The target is a phage protein of the NinX family, from Burkholderiales.

Target sequence: MKVAELSDMALDYWVCRALLAQFEGQQLTLEVMEQIKHLIGALPFRPSTDWAQGGPIIGRENIGFAQMAFRGSPGGWTAYVNARGTVIGLDGDFNADGPTQLIAAMRAYVTSKFGDEVGDVSRPETD

Starting binder sequence: MEELKKFIKEDIKDYDPEHAEMLLNALLELVKSNFKKTDDKSEKENNKELIEFIEELLKEVEKQQ

Modelled complex:
């Protein structure tokens, strides 16, 4: 699945996976589990729609964003991981687009950990 | 190990089923990755036990829906 197509629970899941990437190679101990809970914070985990959850990720990853409003459209944002200014605008190591700052930022964060494509999450039928 | 299992089991009781499933799947992938990366026999056995535990919890969460 393309990261550019992730939204809602699917995007939030891959953000969760991205947060946990720092624990790869570590045994899942009670201490590590407590650290994971601290990172995820409040329930339900919705960083792509809740600024209180997405904001800390934006800060830690130095995510910048620019509105694609050259045409007067209210909709589009591009987000950049490790954002930096250039002569012609904003840039970064990884980027993604979205209809909101949070969605663009979370997609960029997921891209920074997993690239432009991720595996589908095989789930039983959801209600 | 038993304290860890208890912590996870108690923690997911506060989630709705969809968010419990999301967290458990993320943890499962982490433990599977650790299982593949370690050559230590004891660590592999611990990770296998956790994988089985998390998979069982996922089945229980799915039954609530």
């Amino acid at each position: 699945m393309k990261v550019a197509e992730l939204s809602d629970m699917a995007l939030d899941y891959w953000v969760c996976r991205a947060l946990l990437a720092q624990f790869e190679g570590q045994q899942l101990t009670l201490e590590v589990m407590e650290q994971i809970k601290h990172l995820i914070g409040a329930l339900p985990f919705r960083p792509s729609t809740d600024w209180a959850q997405g904001g800390p990720i934006i800060g830690r990853e130095n995510i910048g964003f620019a509105q694609m409003a050259f045409r007067g459209s209210p909709g589009g944002w591009t987000a950049y991981v490790n954002a930096r200014g250039t002569v012609i605008g904003l840039d970064g190591d990884f980027n993604a687009d979205g209809p909101t700052q949070l969605i663009a930022a979370m997609r960029a964060y997921v891209t920074s950990k997993f690239g432009d494509e991720v595996g589908d999450v095989s789930r039983p039928e959801t209600d | 190990m038993e304290e860890l299992k208890k912590f996870i089991k108690e923690d997911i009781k506060d989630y709705d089923p969809e968010h419990a499933e999301m967290l458990l799947n993320a943890l499962l992938e982490l433990v599977k990755s650790n299982f593949k990366k370690t050559d230590d026999k004891s660590e592999k056995e611990n990770n296998k036990e956790l994988i089985e535990f998390i998979e069982e919890l996922l089945k229980e969460v799915e039954k609530q829906q």

All structures and binding outcomes here were computed from predicted complexes, and none was measured.

## Trial 1: E18A and E43Q

Binder Glu18, in helix 2, only grazed target Met9, while Glu43, in helix 3, rested against target Gln27. In silico, substituting E18A and E43Q together left affinity for the target about where it was, and the starting sequence remained the working design.

Ala18 still grazed Met9, and Gln43 still lay against Gln27. Neither glutamate had formed a salt bridge with the target, which probably explains why their charges could be spared.

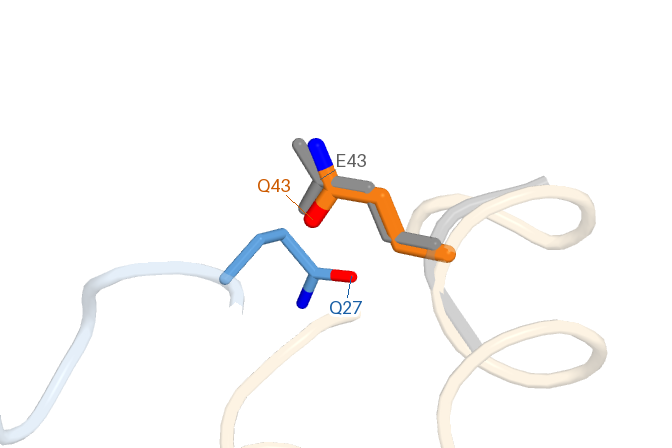
E43Q beside target Gln27, with the old side chain in gray, the new one in orange and target residues in blue. In every panel, a dashed line is a polar contact in that particular model; a bond that most other predictions lack is treated as absent in the text.

## Trial 2: E3F and F7Y

Both substitutions fell in binder helix 1, where Glu3 brushed target Leu30 and Phe7 packed against target Leu30, Met33, Glu34 and Lys37. The predicted binding verdict on E3F with F7Y was steady, and neither was kept.

Phe3 reached Leu30 no better than glutamate had. Tyr7 held on to Leu30, Met33 and Glu34 but lost Lys37. The aromatic ring seemed to do much the same job on this target helix, and its added hydroxyl found no hydrogen bond there.

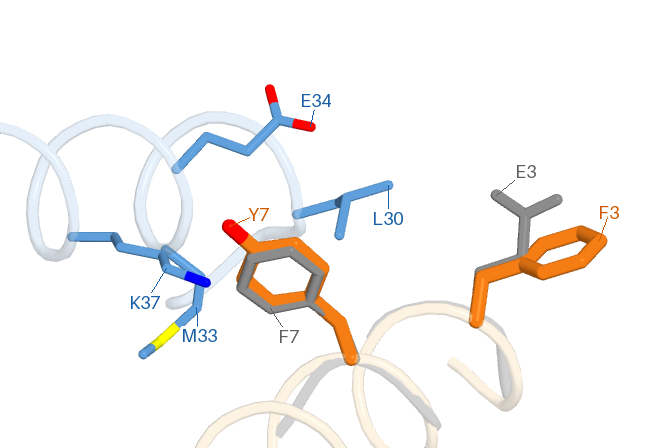
F7Y and E3F with target Leu30, Met33, Glu34 and Lys37.

## Trial 3: N25S

Asn25, in binder helix 2, made only glancing contact with target Tyr13 and Arg123. With N25S installed, the binder was predicted to be equivalent to the working design, which stayed as it was.

Ser25 lightly touched target Tyr13 and Pro124. Exchanging small polar residues at the edge of the interface apparently left little to gain or lose.

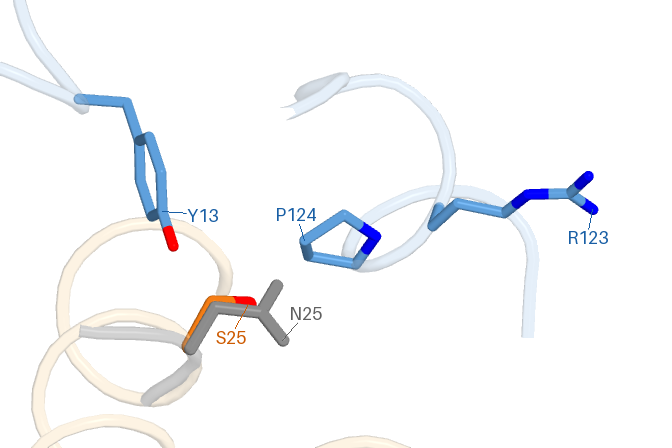
N25S with target Tyr13, Arg123 and Pro124.

## Trial 4: D11E and E62D

Binder Asp11, in helix 1, lay against target Lys37 and formed a salt bridge with it. Glu62, at the end of binder helix 3, had no lasting contact with the target. Introducing D11E and E62D brought no real shift in predicted binding, and the pair was set aside.

Glu11 preserved both the packing and the salt bridge, while Asp62 stayed clear of the target. The long, flexible lysine could presumably meet a carboxylate at either length.

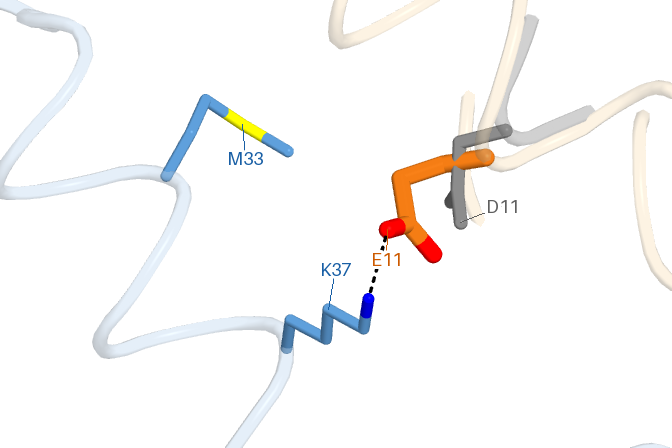
D11E with target Met33 and Lys37.

## Trial 5: S33I and E43L

Ser33, in binder helix 2, just reached target Glu24, and binder Glu43 sat against target Gln27. In silico, S33I with E43L did not appreciably alter affinity, so the working design was unchanged.

Ile33 packed against Glu24 and Leu43 against Gln27, while binder Asn34 lost its packing on target Gly25. Both new side chains met polar residues on a target loop, where added hydrophobic surface probably earned little.

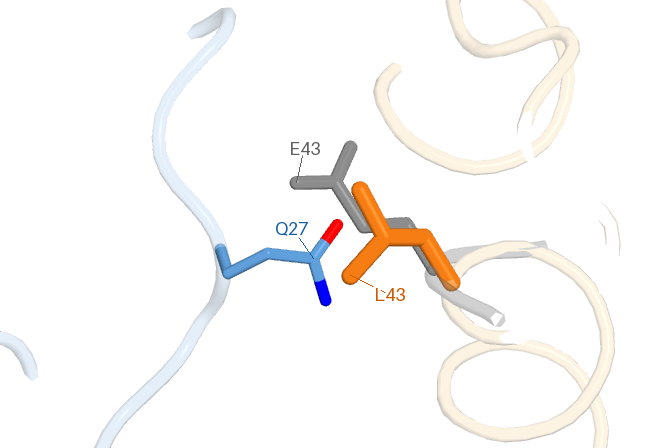
E43L next to target Gln27.

## Trial 6: H19N

His19, early in binder helix 2, packed against target Met9 and Pro44. For H19N, the computed verdict was that binding held steady, and histidine stayed.

Asn19 gave up Met9, packed against target Pro44 and Phe45, and formed a hydrogen bond with the Phe45 backbone. The new polar contact may simply have offset the lost packing.

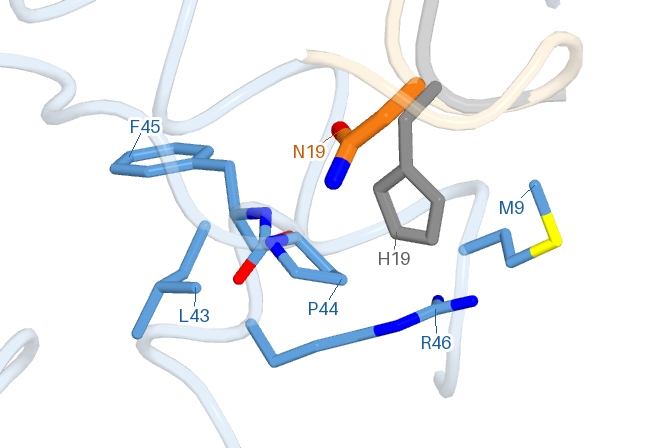
H19N with target Met9, Leu43, Pro44, Phe45 and Arg46.

## Trial 7: L50M

Binder Leu50 reached from helix 3 to target Leu28. With L50M in place, the model gave a binder on a par with the working design, and the substitution was not retained.

Met50 packed against the same leucine. Methionine is similar in size and also nonpolar, so it likely supplied an interchangeable contact.

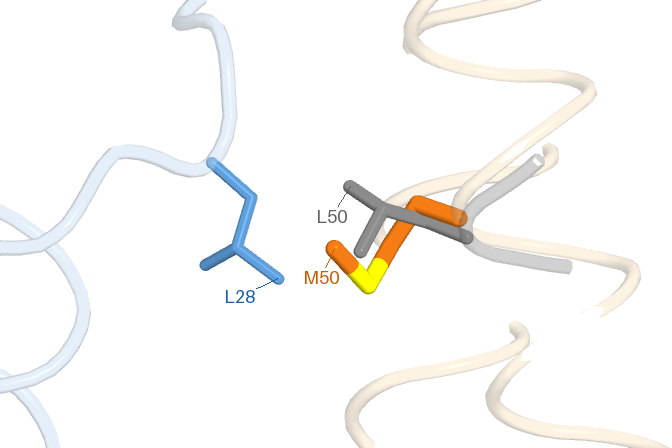
L50M against target Leu28.

## Trial 8: E21K

Glu21, in binder helix 2, had a marginal contact with target Arg123. Introducing the charge reversal E21K improved predicted binding, and this variant became the working design.

Lys21 made no consistent contact with the target. Binder Leu27 gained packing against target Leu28, but that had also appeared in several neutral trials. The contacts did not explain the gain, though longer-range electrostatics or an effect on the binder's own helix could have contributed.

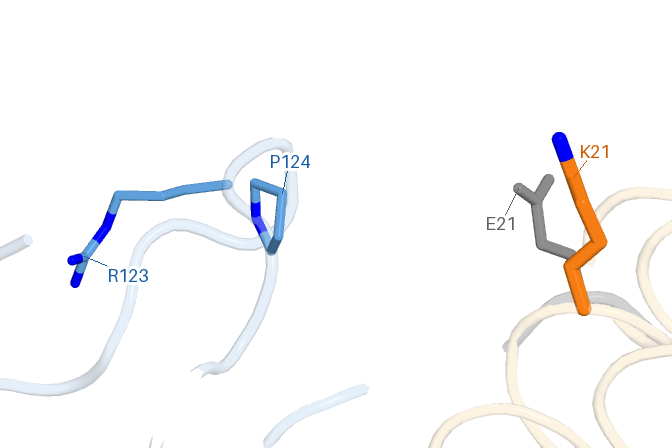
E21K near target Arg123 and Pro124.

## Trial 9: A26S

Ala26, in the middle of binder helix 2, packed against target Arg17. In silico, A26S left affinity essentially level with the working design, and alanine was retained.

Ser26 made only light contacts with target Tyr13, Cys16, Arg17 and Leu20. It was probably small enough to fit the same space, but its hydroxyl gained no hydrogen bond to the target.

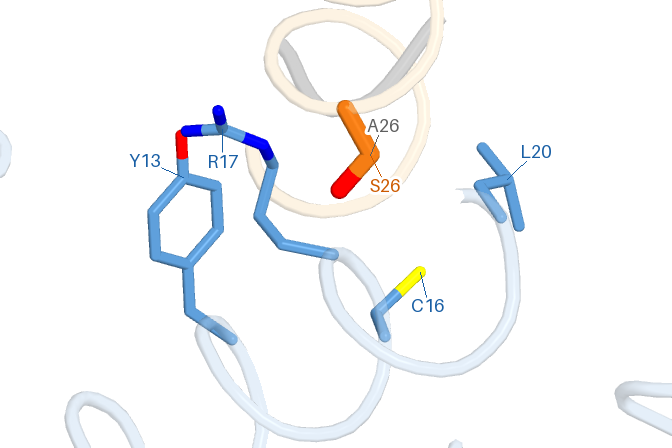
A26S among target Tyr13, Cys16, Arg17 and Leu20.

## Trial 10: E3F

E3F returned, this time alone and alongside Lys21, replacing the binder glutamate that brushed target Leu30. The predicted verdict on binding was no change, and it was not adopted.

Phe3 again only skimmed Leu30, and binder Leu27 lost its packing against target Leu28. Together with trial 2, this suggested that position 3 lay too far out for a large hydrophobic ring to be usefully buried.

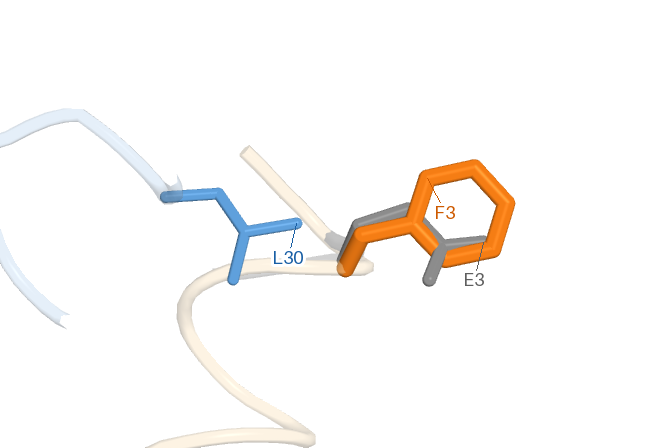
E3F near target Leu30.

## Trial 11: D11Y and L30Y

Binder Asp11 held the salt bridge to target Lys37, and binder Leu30, in helix 2, packed against target Phe23 and Glu24. With D11Y and L30Y installed, the binder was predicted to be superior, and both tyrosines entered the working design.

Tyr11 gave up the salt bridge but packed against target Met33 and Lys37 and hydrogen-bonded to the backbone of target Gly41. Tyr30 packed against target Phe23 and Leu28 and hydrogen-bonded to the backbones of Phe23 and Gln26. Elsewhere, binder Tyr15 lost a hydrogen bond to Lys37, binder Asn34 lost one to the target Gly25 backbone, and binder Leu27 came away from Leu28.

A tyrosine can cover nonpolar surface with its ring while its hydroxyl reaches an exposed backbone group, which plausibly outweighed those losses. This trial alone could not divide the credit between the substitutions.

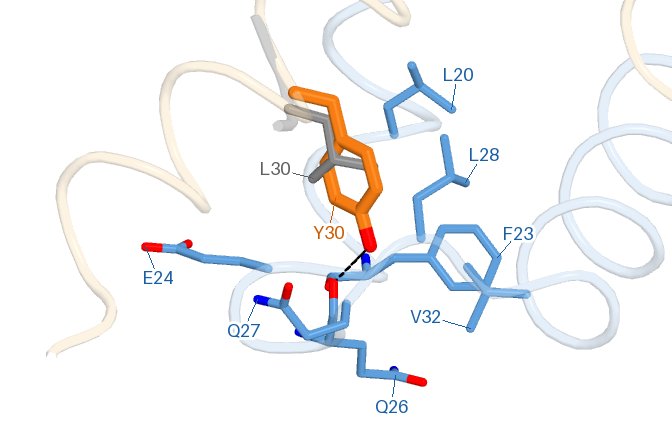
L30Y with the surrounding target residues, including Phe23, Glu24, Gln26 and Leu28.

## Trial 12: I12F

Ile12, in binder helix 1, was only just in touch with target Leu43. Introducing I12F produced a decline in predicted binding, so isoleucine stayed.

Phe12 grazed target Met33 instead. Binder Tyr15 gained a hydrogen bond to the target Gly41 backbone, and binder Leu23 gained packing against target Cys16 and Ile40, so the decline was not evident from the contacts. One possibility was that the larger ring disturbed the packing between the binder's own helices.

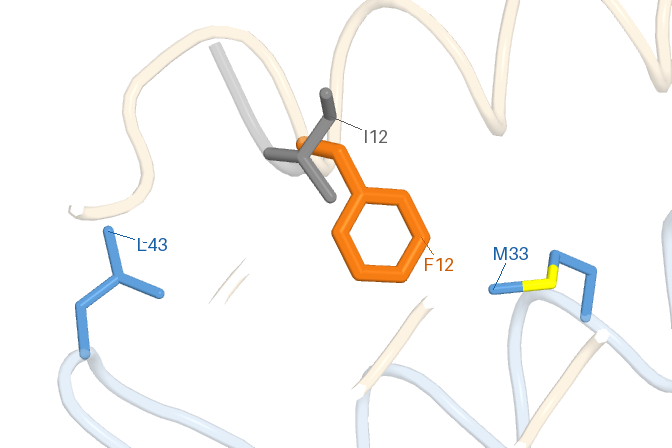
I12F with target Met33 and Leu43.

## Trial 13: Y15T

Tyr15, in the loop between binder helices 1 and 2, packed against target Leu43 and Pro44. In silico, Y15T raised affinity for the target, and it joined Lys21, Tyr11 and Tyr30 in the working design.

Thr15 kept Leu43 and let go of Pro44, with no new contact to account for the improvement. A smaller residue may have suited the binder loop better or eased crowding beside Tyr11, which reached the same target loop.

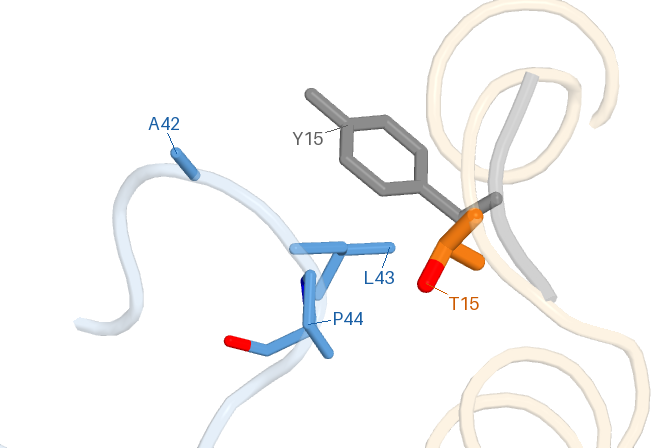
Y15T beside target Ala42, Leu43 and Pro44.

## Trial 14: L4T and L50G

Binder Leu4, in helix 1, packed against target Leu28, Thr29 and Met33, and binder Leu50 also touched Leu28. The modelled verdict on L4T with L50G was that binding stayed about the same, and both leucines remained.

Thr4 kept Leu28 and Thr29, lost Met33 and hydrogen-bonded to the backbone of target Leu30. Gly50 no longer held any contact with the target. Binder Glu3 gained packing against Leu30, binder Asn34 regained its hydrogen bond to the target Gly25 backbone, and binder Tyr11 lost Met33. The new polar contacts may have made up for the missing hydrophobic ones, although the pairing left each substitution's own effect unresolved.

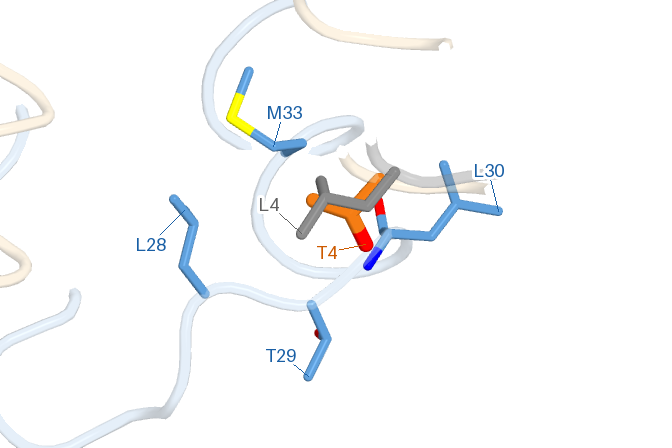
L4T with target Leu28, Thr29, Leu30 and Met33.

## Trial 15: L4F

L4F put an aromatic ring in place of the binder leucine lying against target Leu28, Thr29 and Met33. With it installed, the binder was predicted to be far inferior, and the working design kept Leu4.

The binder shifted on the target. Phe4 now packed against target Met33, Ile36 and Lys37. Binder Phe7 lost target Leu30, Met33 and Glu34, and both it and Tyr11 met target Ile40. Binder Glu3 ended up close to the like charge of target Glu34. Since leucine and threonine had both been accommodated, the likeliest reading was that the ring was too bulky for the original site and displaced helix 1.

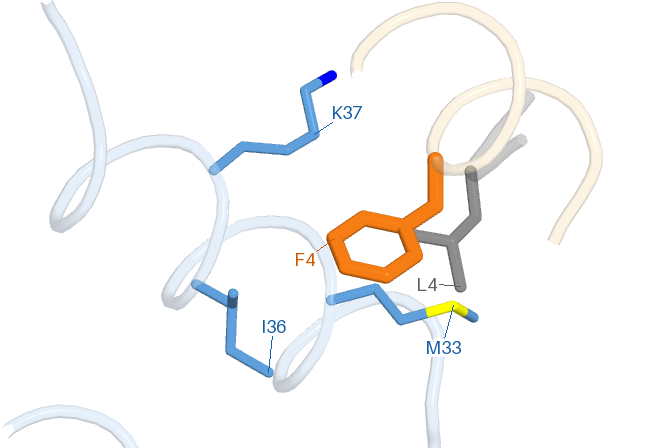
L4F with target Met33, Ile36 and Lys37, the old binder laid onto the new pose.

## Trial 16: Y30L

Y30L restored the starting residue at binder position 30, where tyrosine had packed against target Phe23 and Leu28 and bonded to the Phe23 and Gln26 backbones. Introducing it gave no clear shift in computed binding, and Tyr30 stayed.

Leu30 again packed against target Phe23 and Glu24. Binder Asn34 recovered its packing and backbone hydrogen bond with target Gly25, while binder Asn47 lost a hydrogen bond to target Gln27. The two arrangements seemed to be of similar worth. This pointed to D11Y as the main source of the gain in trial 11, with the caveat that Thr15 had been added since.

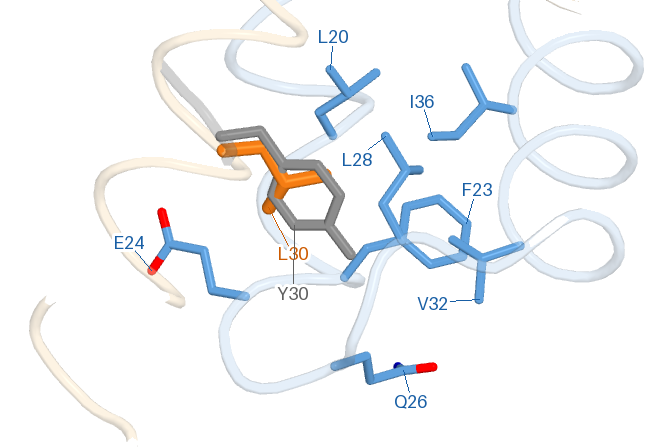
Y30L with nearby target residues, including Phe23, Glu24, Gln26 and Leu28.

## Trial 17: L27M

Leu27, in binder helix 2, packed against target Met33. In silico, L27M made little difference to affinity, and it was not carried forward.

Met27 kept that contact, while binder Leu23 gained packing against target Leu43 and binder Ala26 against target Tyr13. A flexible nonpolar side chain of similar size apparently served as well as leucine.

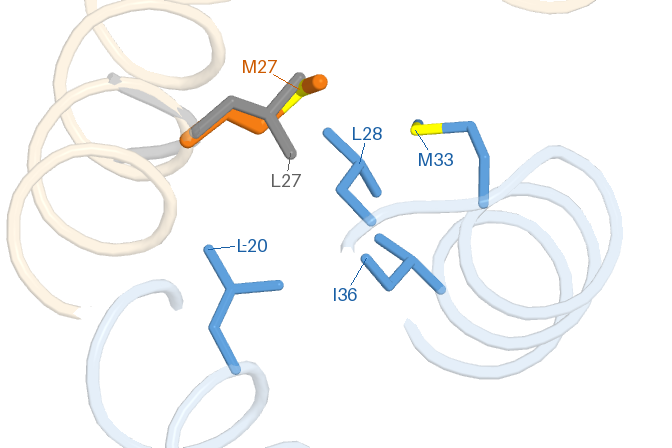
L27M among target Leu20, Leu28, Met33 and Ile36.

## The best design

The best design overall was the one reached in trial 13, carrying D11Y, Y15T, E21K and L30Y. It was predicted to bind far better than the starting design, and its interface was modelled with confidence.

Final binder sequence: MEELKKFIKEYIKDTDPEHAKMLLNALLEYVKSNFKKTDDKSEKENNKELIEFIEELLKEVEKQQ

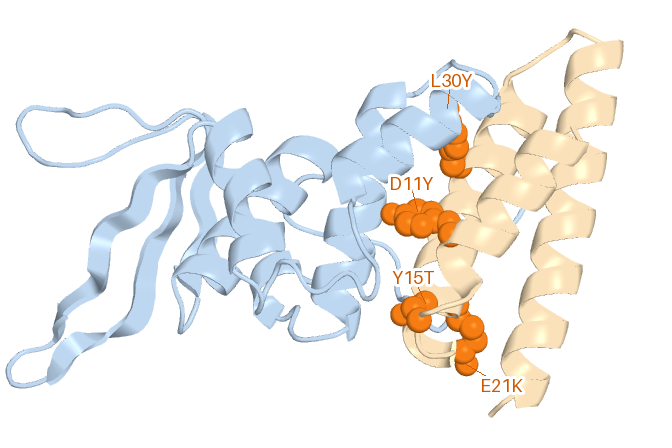
The whole final complex, with the target in pale blue, the binder in pale orange and the side chains that differ from the start as orange spheres.

## What the target wants from a binder

The predictions favored nonpolar cover for target Leu28 and Met33, supplied by binder Leu4, Phe7, Ile8, Tyr11, Leu27, Tyr30, Val31 and Leu50. Position 4 suited a modest side chain, position 7 took either aromatic tried, and positions 27 and 50 accepted methionine. At position 11, the evidence leaned toward tyrosine, lying along target Met33 and Lys37 and reaching the Gly41 backbone, over an acid paired with Lys37. Position 30 could cover target Phe23 with either leucine or tyrosine.

Along helix 2, binder His19 and Met22 covered the region around target Met9, and Ala26 and Glu29 met target Arg17. Asparagine was tolerated at 19 and serine at 26. Binder Asn34, Lys37 and Asn47 made polar links to target Gln26, Glu24 and Gln27, respectively. These last residues, like Ile8, Met22, Glu29 and Val31, were never varied, so their importance was inferred from contacts alone. The predictions also preferred threonine to tyrosine at binder position 15 and lysine to glutamate at 21, for reasons the contacts left open.

What the predictions disfavored was phenylalanine at binder position 12 and, much more strongly, at position 4. Extra hydrophobic bulk at the rim, at positions 3, 33 and 43, brought no predicted benefit in the combinations tried.